# Shaping a nanobody against a Desulfovibrionaceae 4Fe-4S protein

The target is a 4Fe-4S protein from Desulfovibrionaceae, possibly a single domain of it.

Target sequence: MGNESERTALRPVVHIDPARCLGCGQCLTSCPQRALTIRRGLAALADESWCDGLGRCLGHCSADALSLRTRPAAPFVPATGGRQ

Starting nanobody (VHH), numbered sequentially along the chain: QVQLVESGGGSVQAGGSLRLSCAASGSTEHILLFGWFRQAPGKEREGVAALLEHGGSTYYADSVKGRFTVSLDNAKNTVYLQMNSLKPEDTALYYCAASEEVRPGQLREDRYAYWGQGTQVTVSA

Backbone model:
């Protein structure tokens, strides 16, 4: 049996469509877990384990680049107040 | 693939109640959104209610708010629509729908990839 901490789990995670994203960064503050960042000019997950899968960022992108999809991802780790 | 099967439709007098069920089967592990739609004769199909599987958020058309409640039983992969205080204008063929993706506009038809065959609800005056 593999180590659970080293394996992914099937769960909802935000998906950023690179064909739609404009790189404006407006979505970064919409996430209470602060899971989003700008990487190579586009919105991206800073760390996939920071996304709680609740979709509170949805509706905060004028380009409609954000959605939720289920995929294998590292298990969710809640913010501890020390994350940026 | 996902199959959706509705049940629980029937005839009822105005003011009555019905509960619709939608059983999901197949590859259901990626479904994030369930919706209920309805189509009255001669009208376009319209969104009635929707539920996010994760977190449990619900969405309702204005015409049914306070009367209809959508819910999910994850153990049975079954979504329900409790319809109370029914009116003749609720008469329609009711469809269950599902999606593996969640975007704004949860009551829009184009958000849903999987559809049931429909179950008839008839409300007499």
């Amino acid at each position: 049996m593999g180590n659970e901490s080293e394996r992914t789990a099937l769960r909802p995670v935000v998906h950023i469509d690179p064909a739609r994203c404009l790189g404006c960064g407006q979505c970064l503050t919409s996430c209470p877990q602060r899971a989003l960042t700008i990487r190579r000019g586009l919105a991206a997950l800073a760390d996939e384990s920071w996304c709680d899968g609740l979709g509170r960022c949805l509706g905060h992108c004028s380009a409609d680049a954000l959605s939720l999809r289920t995929r294998p991802a590292a298990p969710f780790v809640p913010a501890t107040g020390g994350r940026q | 693939q996902v199959q959706l099967v509705e049940s629980g439709g029937g005839s009822v007098q105005a003011g009555g109640s019905l509960r619709l069920s939608c059983a999901a089967s197949g590859s259901t592990e990626h479904i994030l959104l369930f919706g209920w739609f309805r189509q009255a004769p001669g009208k376009e199909r319209e969104g009635v209610a929707a539920l996010l599987e994760h977190g449990g958020s619900t969405y309702y058309a204005d015409s049914v708010k306070g009367r209809f409640t959508v819910s999910l039983d994850n153990a049975k992969n079954t979504v329900y629509l409790q319809m109370n205080s029914l009116k003749p204008e609720d008469t329609a063929l009711y469809y269950c729908a599902a999606s593996e993706e969640v975007r704004p506009g949860q009551l829009r038809e184009d958000r849903y990839a999987y559809w049931g065959q429909g179950t008839q609800v008839t409300v007499s005056a």

All structures and binding outcomes described here are computed predictions, and none comes from an experiment.

## The target strand around R69

The first mutant is E101Y, made in the starting nanobody, which serves as the template (the best design so far). E101, in the binder's CDR3, lies against target S67 and R69, forming a hydrogen bond with the serine and a salt bridge with the arginine. The mutant is predicted to bind much worse, and the model cannot place it reliably. Tyrosine is bulky and uncharged, so the lost charge pairing is a likely cause.

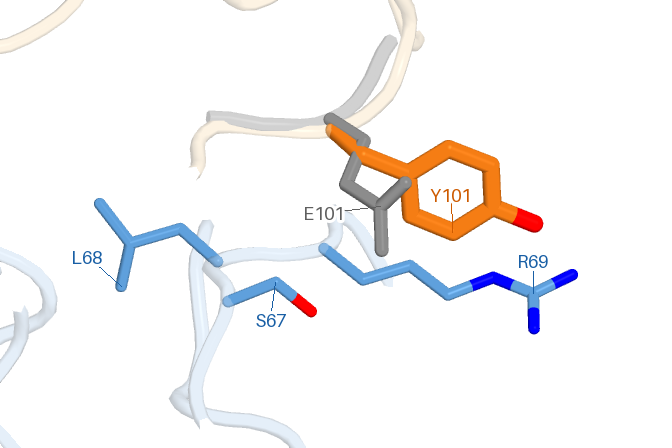
E101Y near target S67, L68 and R69, with the old side chain in gray, the new one in orange and target residues in blue. Each close-up shows one of several predicted models, with close polar atoms joined by dashes; only those that persist from model to model count as bonds in the text.

Next comes L32V+G55L. In CDR1, L32 nestles against target P12, L68 and R69, while G55 in CDR2 only grazes target L54. The pair is expected to hurt binding, and no dependable complex emerges. Valine may be too short to fill the leucine's place, although the two substitutions cannot be separated here.

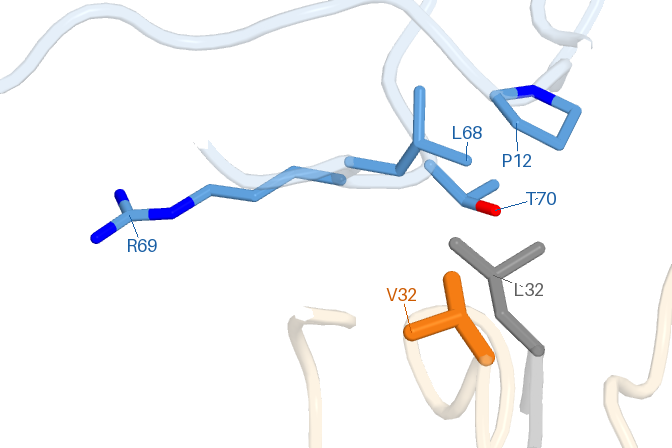
L32V beside target P12, L68, R69 and T70.

L32N+R103Y changes the same leucine along with a CDR3 arginine. R103 rests on target S67 and holds target D64 through a salt bridge and a hydrogen bond to its backbone, while sitting near the like charges of target R20 and R69. By the model, this mutant is far less likely to bind, and its position is uncertain. A polar amide in a largely nonpolar spot and the loss of the D64 pairing could each be responsible.

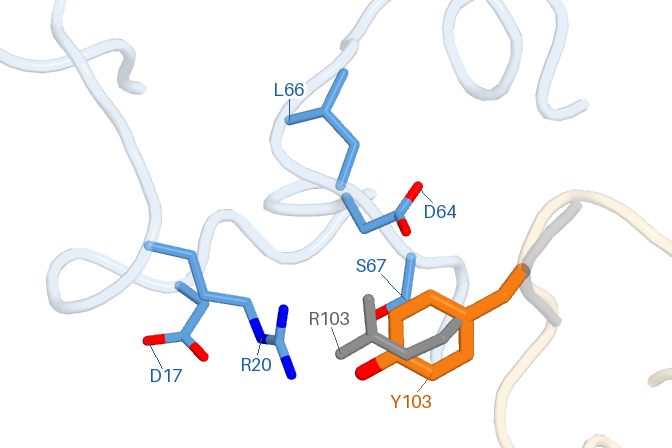
R103Y near target R20, D64 and S67.

E100K+E101P replaces adjacent CDR3 glutamates: E100, which brushes target L68, R69 and T70, and E101, the partner of S67 and R69. Weaker binding is predicted, with no well-defined docking. Proline cannot form the salt bridge and restricts the backbone, while lysine brings positive charge toward R69. Either might contribute.

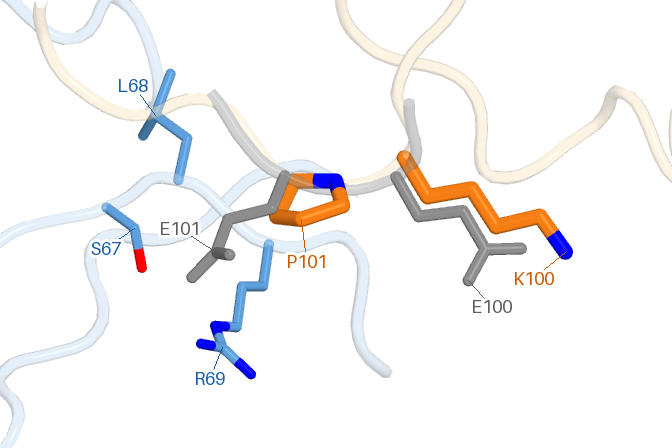
E100K+E101P beside target S67, L68 and R69.

L32F puts an aromatic ring in place of the leucine that meets target P12, L68 and R69. The substitution is predicted to be severely damaging, and the model finds no convincing arrangement. Since phenylalanine is also hydrophobic, the trouble probably lies in its size and shape. The starting nanobody remains the template.

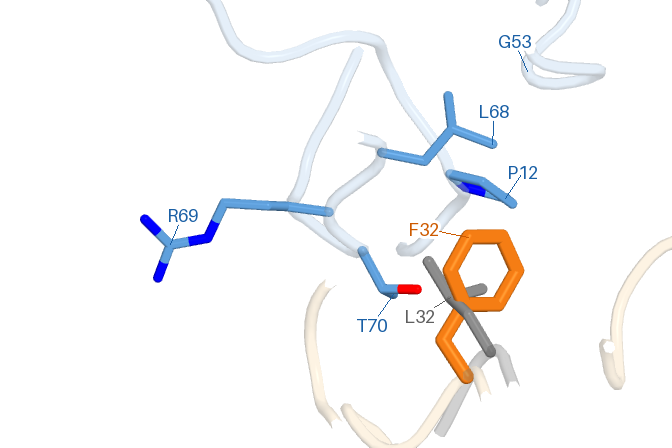
L32F among target P12, G53, L68 and R69.

## CDR1 and CDR3 across the strands

In H30Q+G55L, the CDR1 histidine that touches target L10 and T70 becomes glutamine, and the glycine near target L54 again becomes leucine. Both are predicted to be tolerated, with binding about unchanged, and the template is kept. Q30 still meets T70, though neither it nor binder E29 retains contact with L10, and L55 only skims L54. The L10 contacts therefore seem dispensable. The apparent harmlessness of G55L also points to valine as the likelier culprit in L32V+G55L.

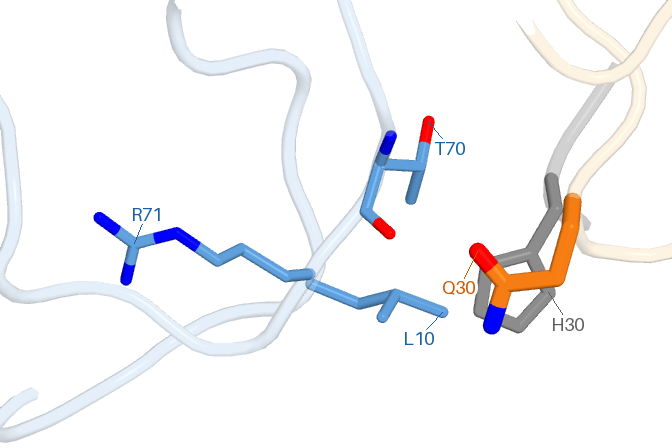
H30Q near target L10, T70 and R71.

E29H+H30W alters both CDR1 residues that lean on target L10, including the histidine that also reaches T70. This mutant is predicted to bind worse and has no reliable placement. Tryptophan may be too large for a site that accepts glutamine, but an effect of E29H cannot be excluded.

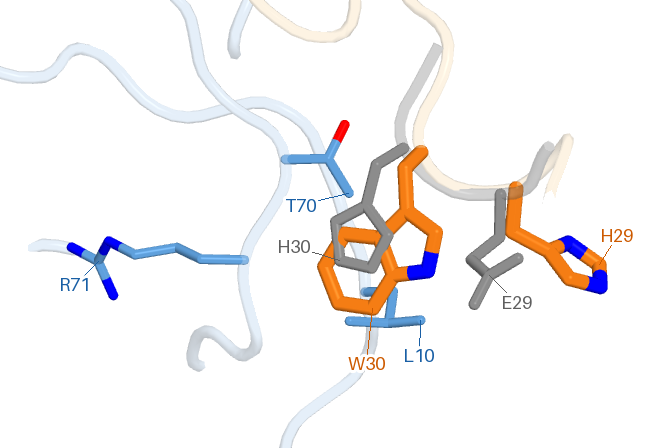
E29H+H30W beside target L10, T70 and R71.

V102Y enlarges a CDR3 residue that lies against target L58 and L68 and makes a backbone-to-backbone hydrogen bond with L68. Predicted binding hardly moves, so the template stands. Tyrosine preserves all these interactions. A main-chain bond does not require a particular side chain, and the two leucines appear able to accommodate a ring as well as a valine.

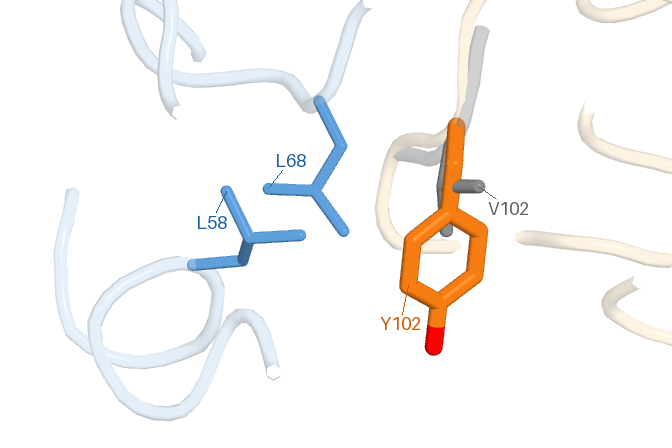
V102Y against target L58 and L68.

R103S shortens the arginine that pairs with target D64 and rests on S67. The model makes this mutant much less likely to bind and gives it no trustworthy position. Serine has neither the reach nor the charge to engage D64. That pairing apparently outweighs any relief from removing a positive charge near target R20 and R69.

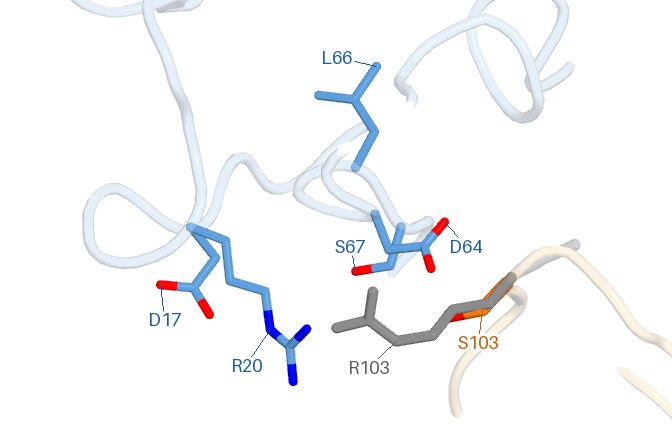
R103S near target R20, D64 and S67.

L32W brings the largest side chain to the leucine's site against target P12, L68 and R69. It is expected to hurt binding badly, and the complex is left unresolved. As with phenylalanine, a rigid ring probably does not fit.

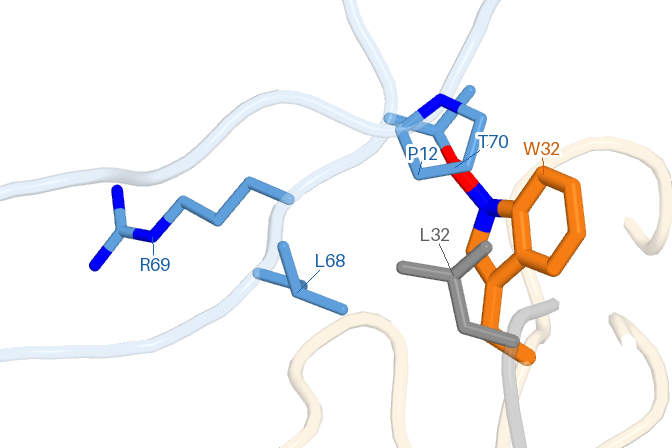
L32W beside target P12, L68, R69 and T70.

With L32Y, the residue facing those same target side chains gains a ring and a hydroxyl. Much weaker binding is predicted, again without a credible docking. Every aromatic tried here fares poorly on its own, which suggests a snug space suited to leucine's flexible, branched shape.

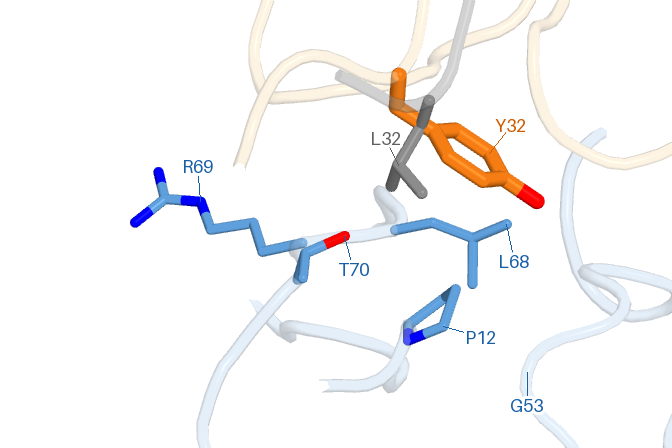
L32Y among target P12, G53, L68 and R69.

H30G removes the side chain that contacts target L10 and T70. The substitution is predicted to be damaging, and the binder's position becomes uncertain. Comparison with glutamine suggests that a medium-sized side chain is useful against T70, though glycine could also loosen CDR1. The template is still the starting nanobody.

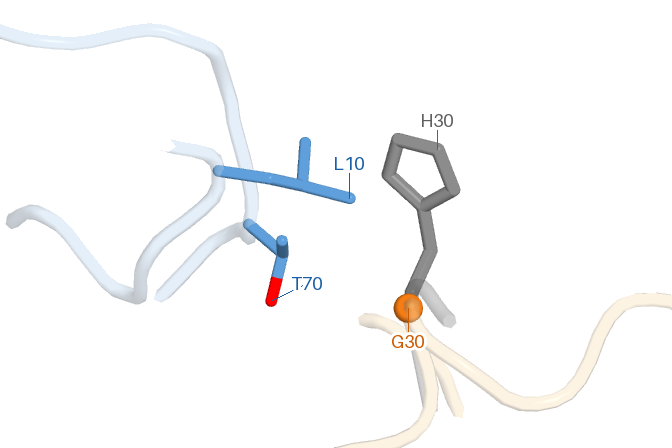
H30G near target L10 and T70.

## CDR3 and the target's loops

P104K replaces a CDR3 proline whose contact is with target L58. The mutant is predicted to bind much more tightly and becomes the new template. K104 keeps the L58 contact, extends to target G59 and D64, and forms a hydrogen bond with the backbone of target C61. Lysine's long hydrocarbon stem can lie along the loop while its amino group reaches a backbone oxygen near an acidic residue, which plausibly explains the gain. Binder E29 and H30 lose touch with target L10, another sign that this contact matters little.

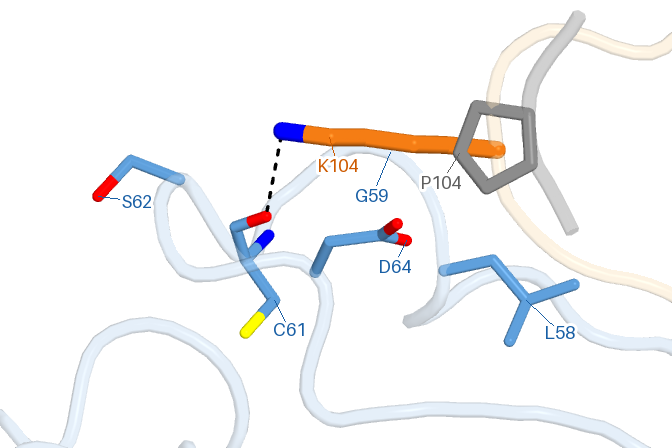
P104K beside target L58, G59, C61, S62 and D64.

On this template, E100L+R103K changes the glutamate that lightly touches target L68, R69 and T70, and the arginine paired with D64. The combination is predicted to bind worse and is set aside. L100 remains peripheral. K103 retains the salt bridge, the hydrogen bond to the D64 backbone and the S67 contact, and is no longer close to R69. It now lies against D64, while binder K104 ceases to. That shift may be costly, but the contacts do not clearly explain the decline or identify the substitution behind it.

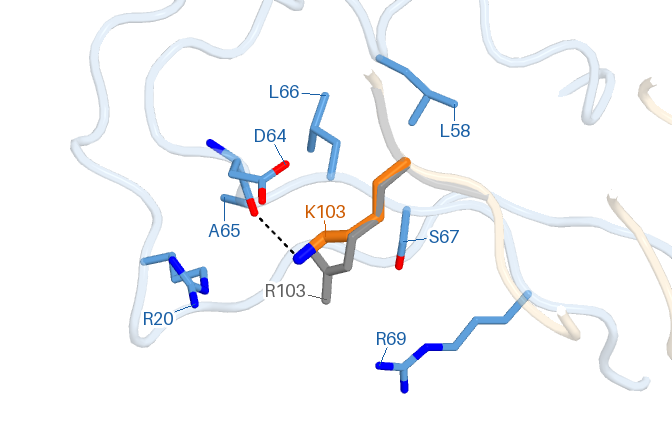
R103K near target R20, L58, D64, S67 and R69.

L32W now enters the K104 background, again replacing the leucine against target P12, L68 and R69. By the model, binding is far less likely, and no firm placement is found. The added CDR3 contacts seem unable to compensate for a poor fit in CDR1.

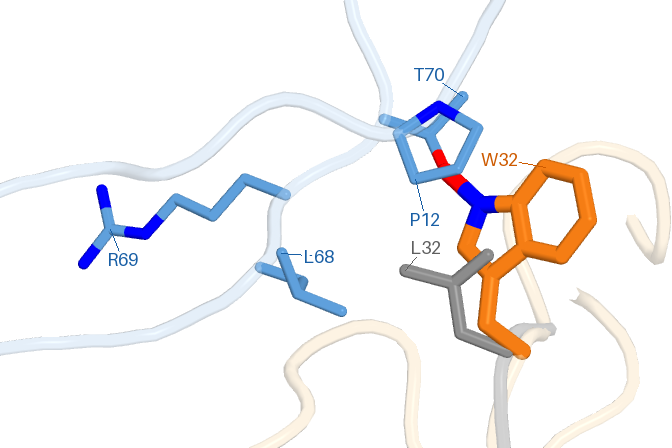
L32W in the K104 background, beside target P12, L68, R69 and T70.

## CDR2 and the length of CDR3

S57R+G105N changes a CDR2 serine and a CDR3 glycine, neither of which touches the target consistently. The pair is predicted to be advantageous, and this mutant becomes the template. The contacts offer little explanation: N105 makes no lasting contact, and R57 sits near target R56, a like charge. Binder R103 is no longer close to target R69, which may ease repulsion, and the loops may adopt more suitable shapes. Neither substitution can be credited individually.

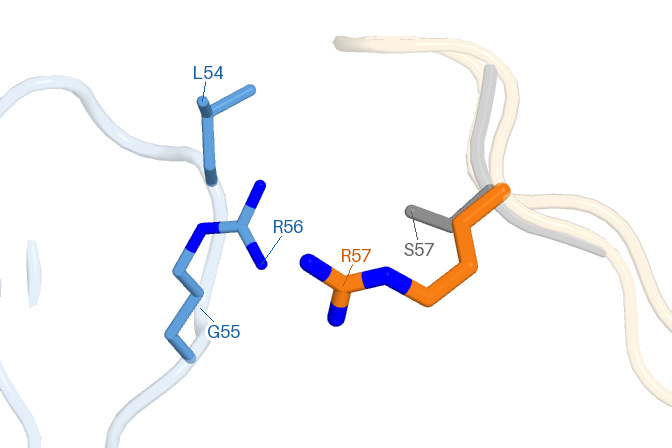
S57R near target L54, G55 and R56.

E100Q neutralizes the glutamate at the fringe of target L68, R69 and T70. The mutant is predicted to bind about as well as the template and is not carried forward. Q100 makes the same glancing contacts, so a negative charge seems unnecessary here. This hints that R103K contributed to the decline of E100L+R103K, although leucine at position 100 is never tested alone.

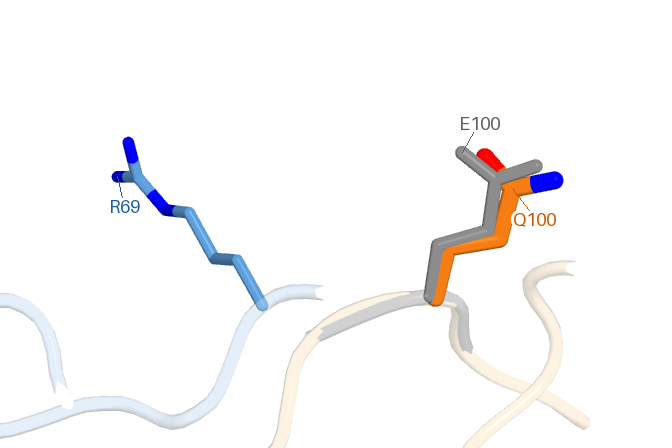
E100Q near target R69.

E101F+V102T replaces the glutamate bonded to target S67 and R69 and the valine lying against target L58 and L68. Together they are expected to hurt binding greatly. F101 still touches R69 but loses the salt bridge and all contact with S67. T102 keeps its contact and backbone bond with L68 but no longer meets L58. The loss of glutamate echoes E101Y, and the more polar threonine may add to the cost.

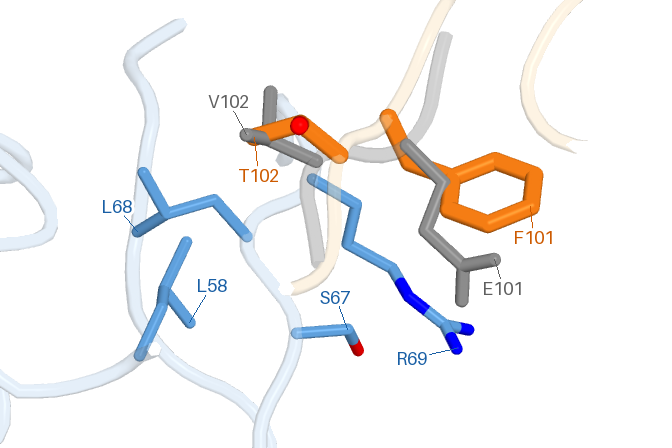
E101F+V102T beside target L58, S67, L68 and R69.

H30Y+R103D alters the histidine against target T70 and the arginine that holds target D64. The mutant is predicted to bind far worse, and the model settles on no reliable complex. Aspartate would turn attraction to D64 into repulsion, a likely cause given the R103S result, though the larger ring at position 30 may also contribute. The template is unchanged.

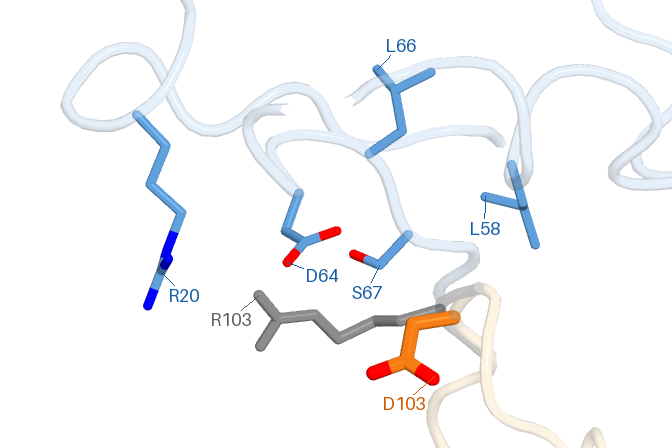
R103D near target R20, L58, D64 and S67.

## The assembled interface

The best design overall is P104K+S57R+G105N, which is predicted to bind much better than the starting nanobody and has a confidently modelled interface.

Final sequence: QVQLVESGGGSVQAGGSLRLSCAASGSTEHILLFGWFRQAPGKEREGVAALLEHGGRTYYADSVKGRFTVSLDNAKNTVYLQMNSLKPEDTALYYCAASEEVRKNQLREDRYAYWGQGTQVTVSA

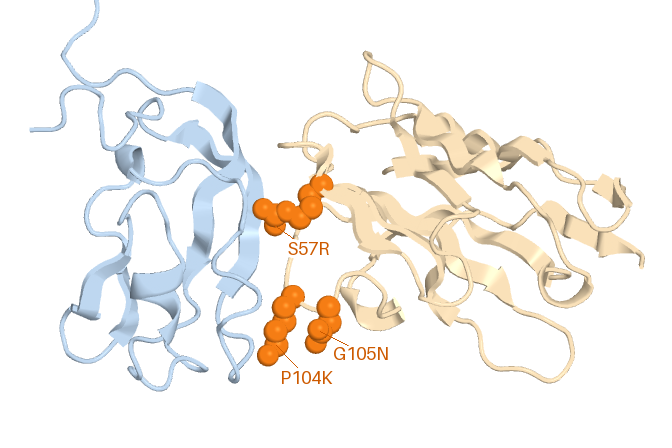
The whole final complex, with the target in pale blue, the binder in pale orange and the side chains that differ from the start as orange spheres.

## What the predictions favor

The predictions favor a CDR3 that follows the target strand from S67 to R69 and reaches into the neighboring loop. Binder position 101 is best served by glutamate, which pairs with target S67 and R69. Position 102 bonds to the L68 backbone and accepts valine or tyrosine against target L58 and L68. Position 103 favors a long, positive side chain for target D64, with arginine the best-supported choice. Lysine at 104, reaching the backbone of target C61, gives the clearest predicted gain. Binder R111 also forms a salt bridge with D64 in the final model, though it is never varied.

In CDR1, the model prefers leucine at 32, against target P12, L68 and R69, and a medium-sized residue such as histidine or glutamine at 30, against T70. In CDR2, the untested H54 contacts target P12, G53 and L54 and forms a hydrogen bond with the D52 backbone. Binder R57 and N105 are favored as a pair, for reasons that remain unclear, while positions 55 and 100 appear to allow some latitude.

The changes to avoid, by these predictions, are aromatics and probably smaller residues at 32, glycine and possibly large rings at 30, and any substitution that gives up the negative charge at 101 or the positive charge at 103.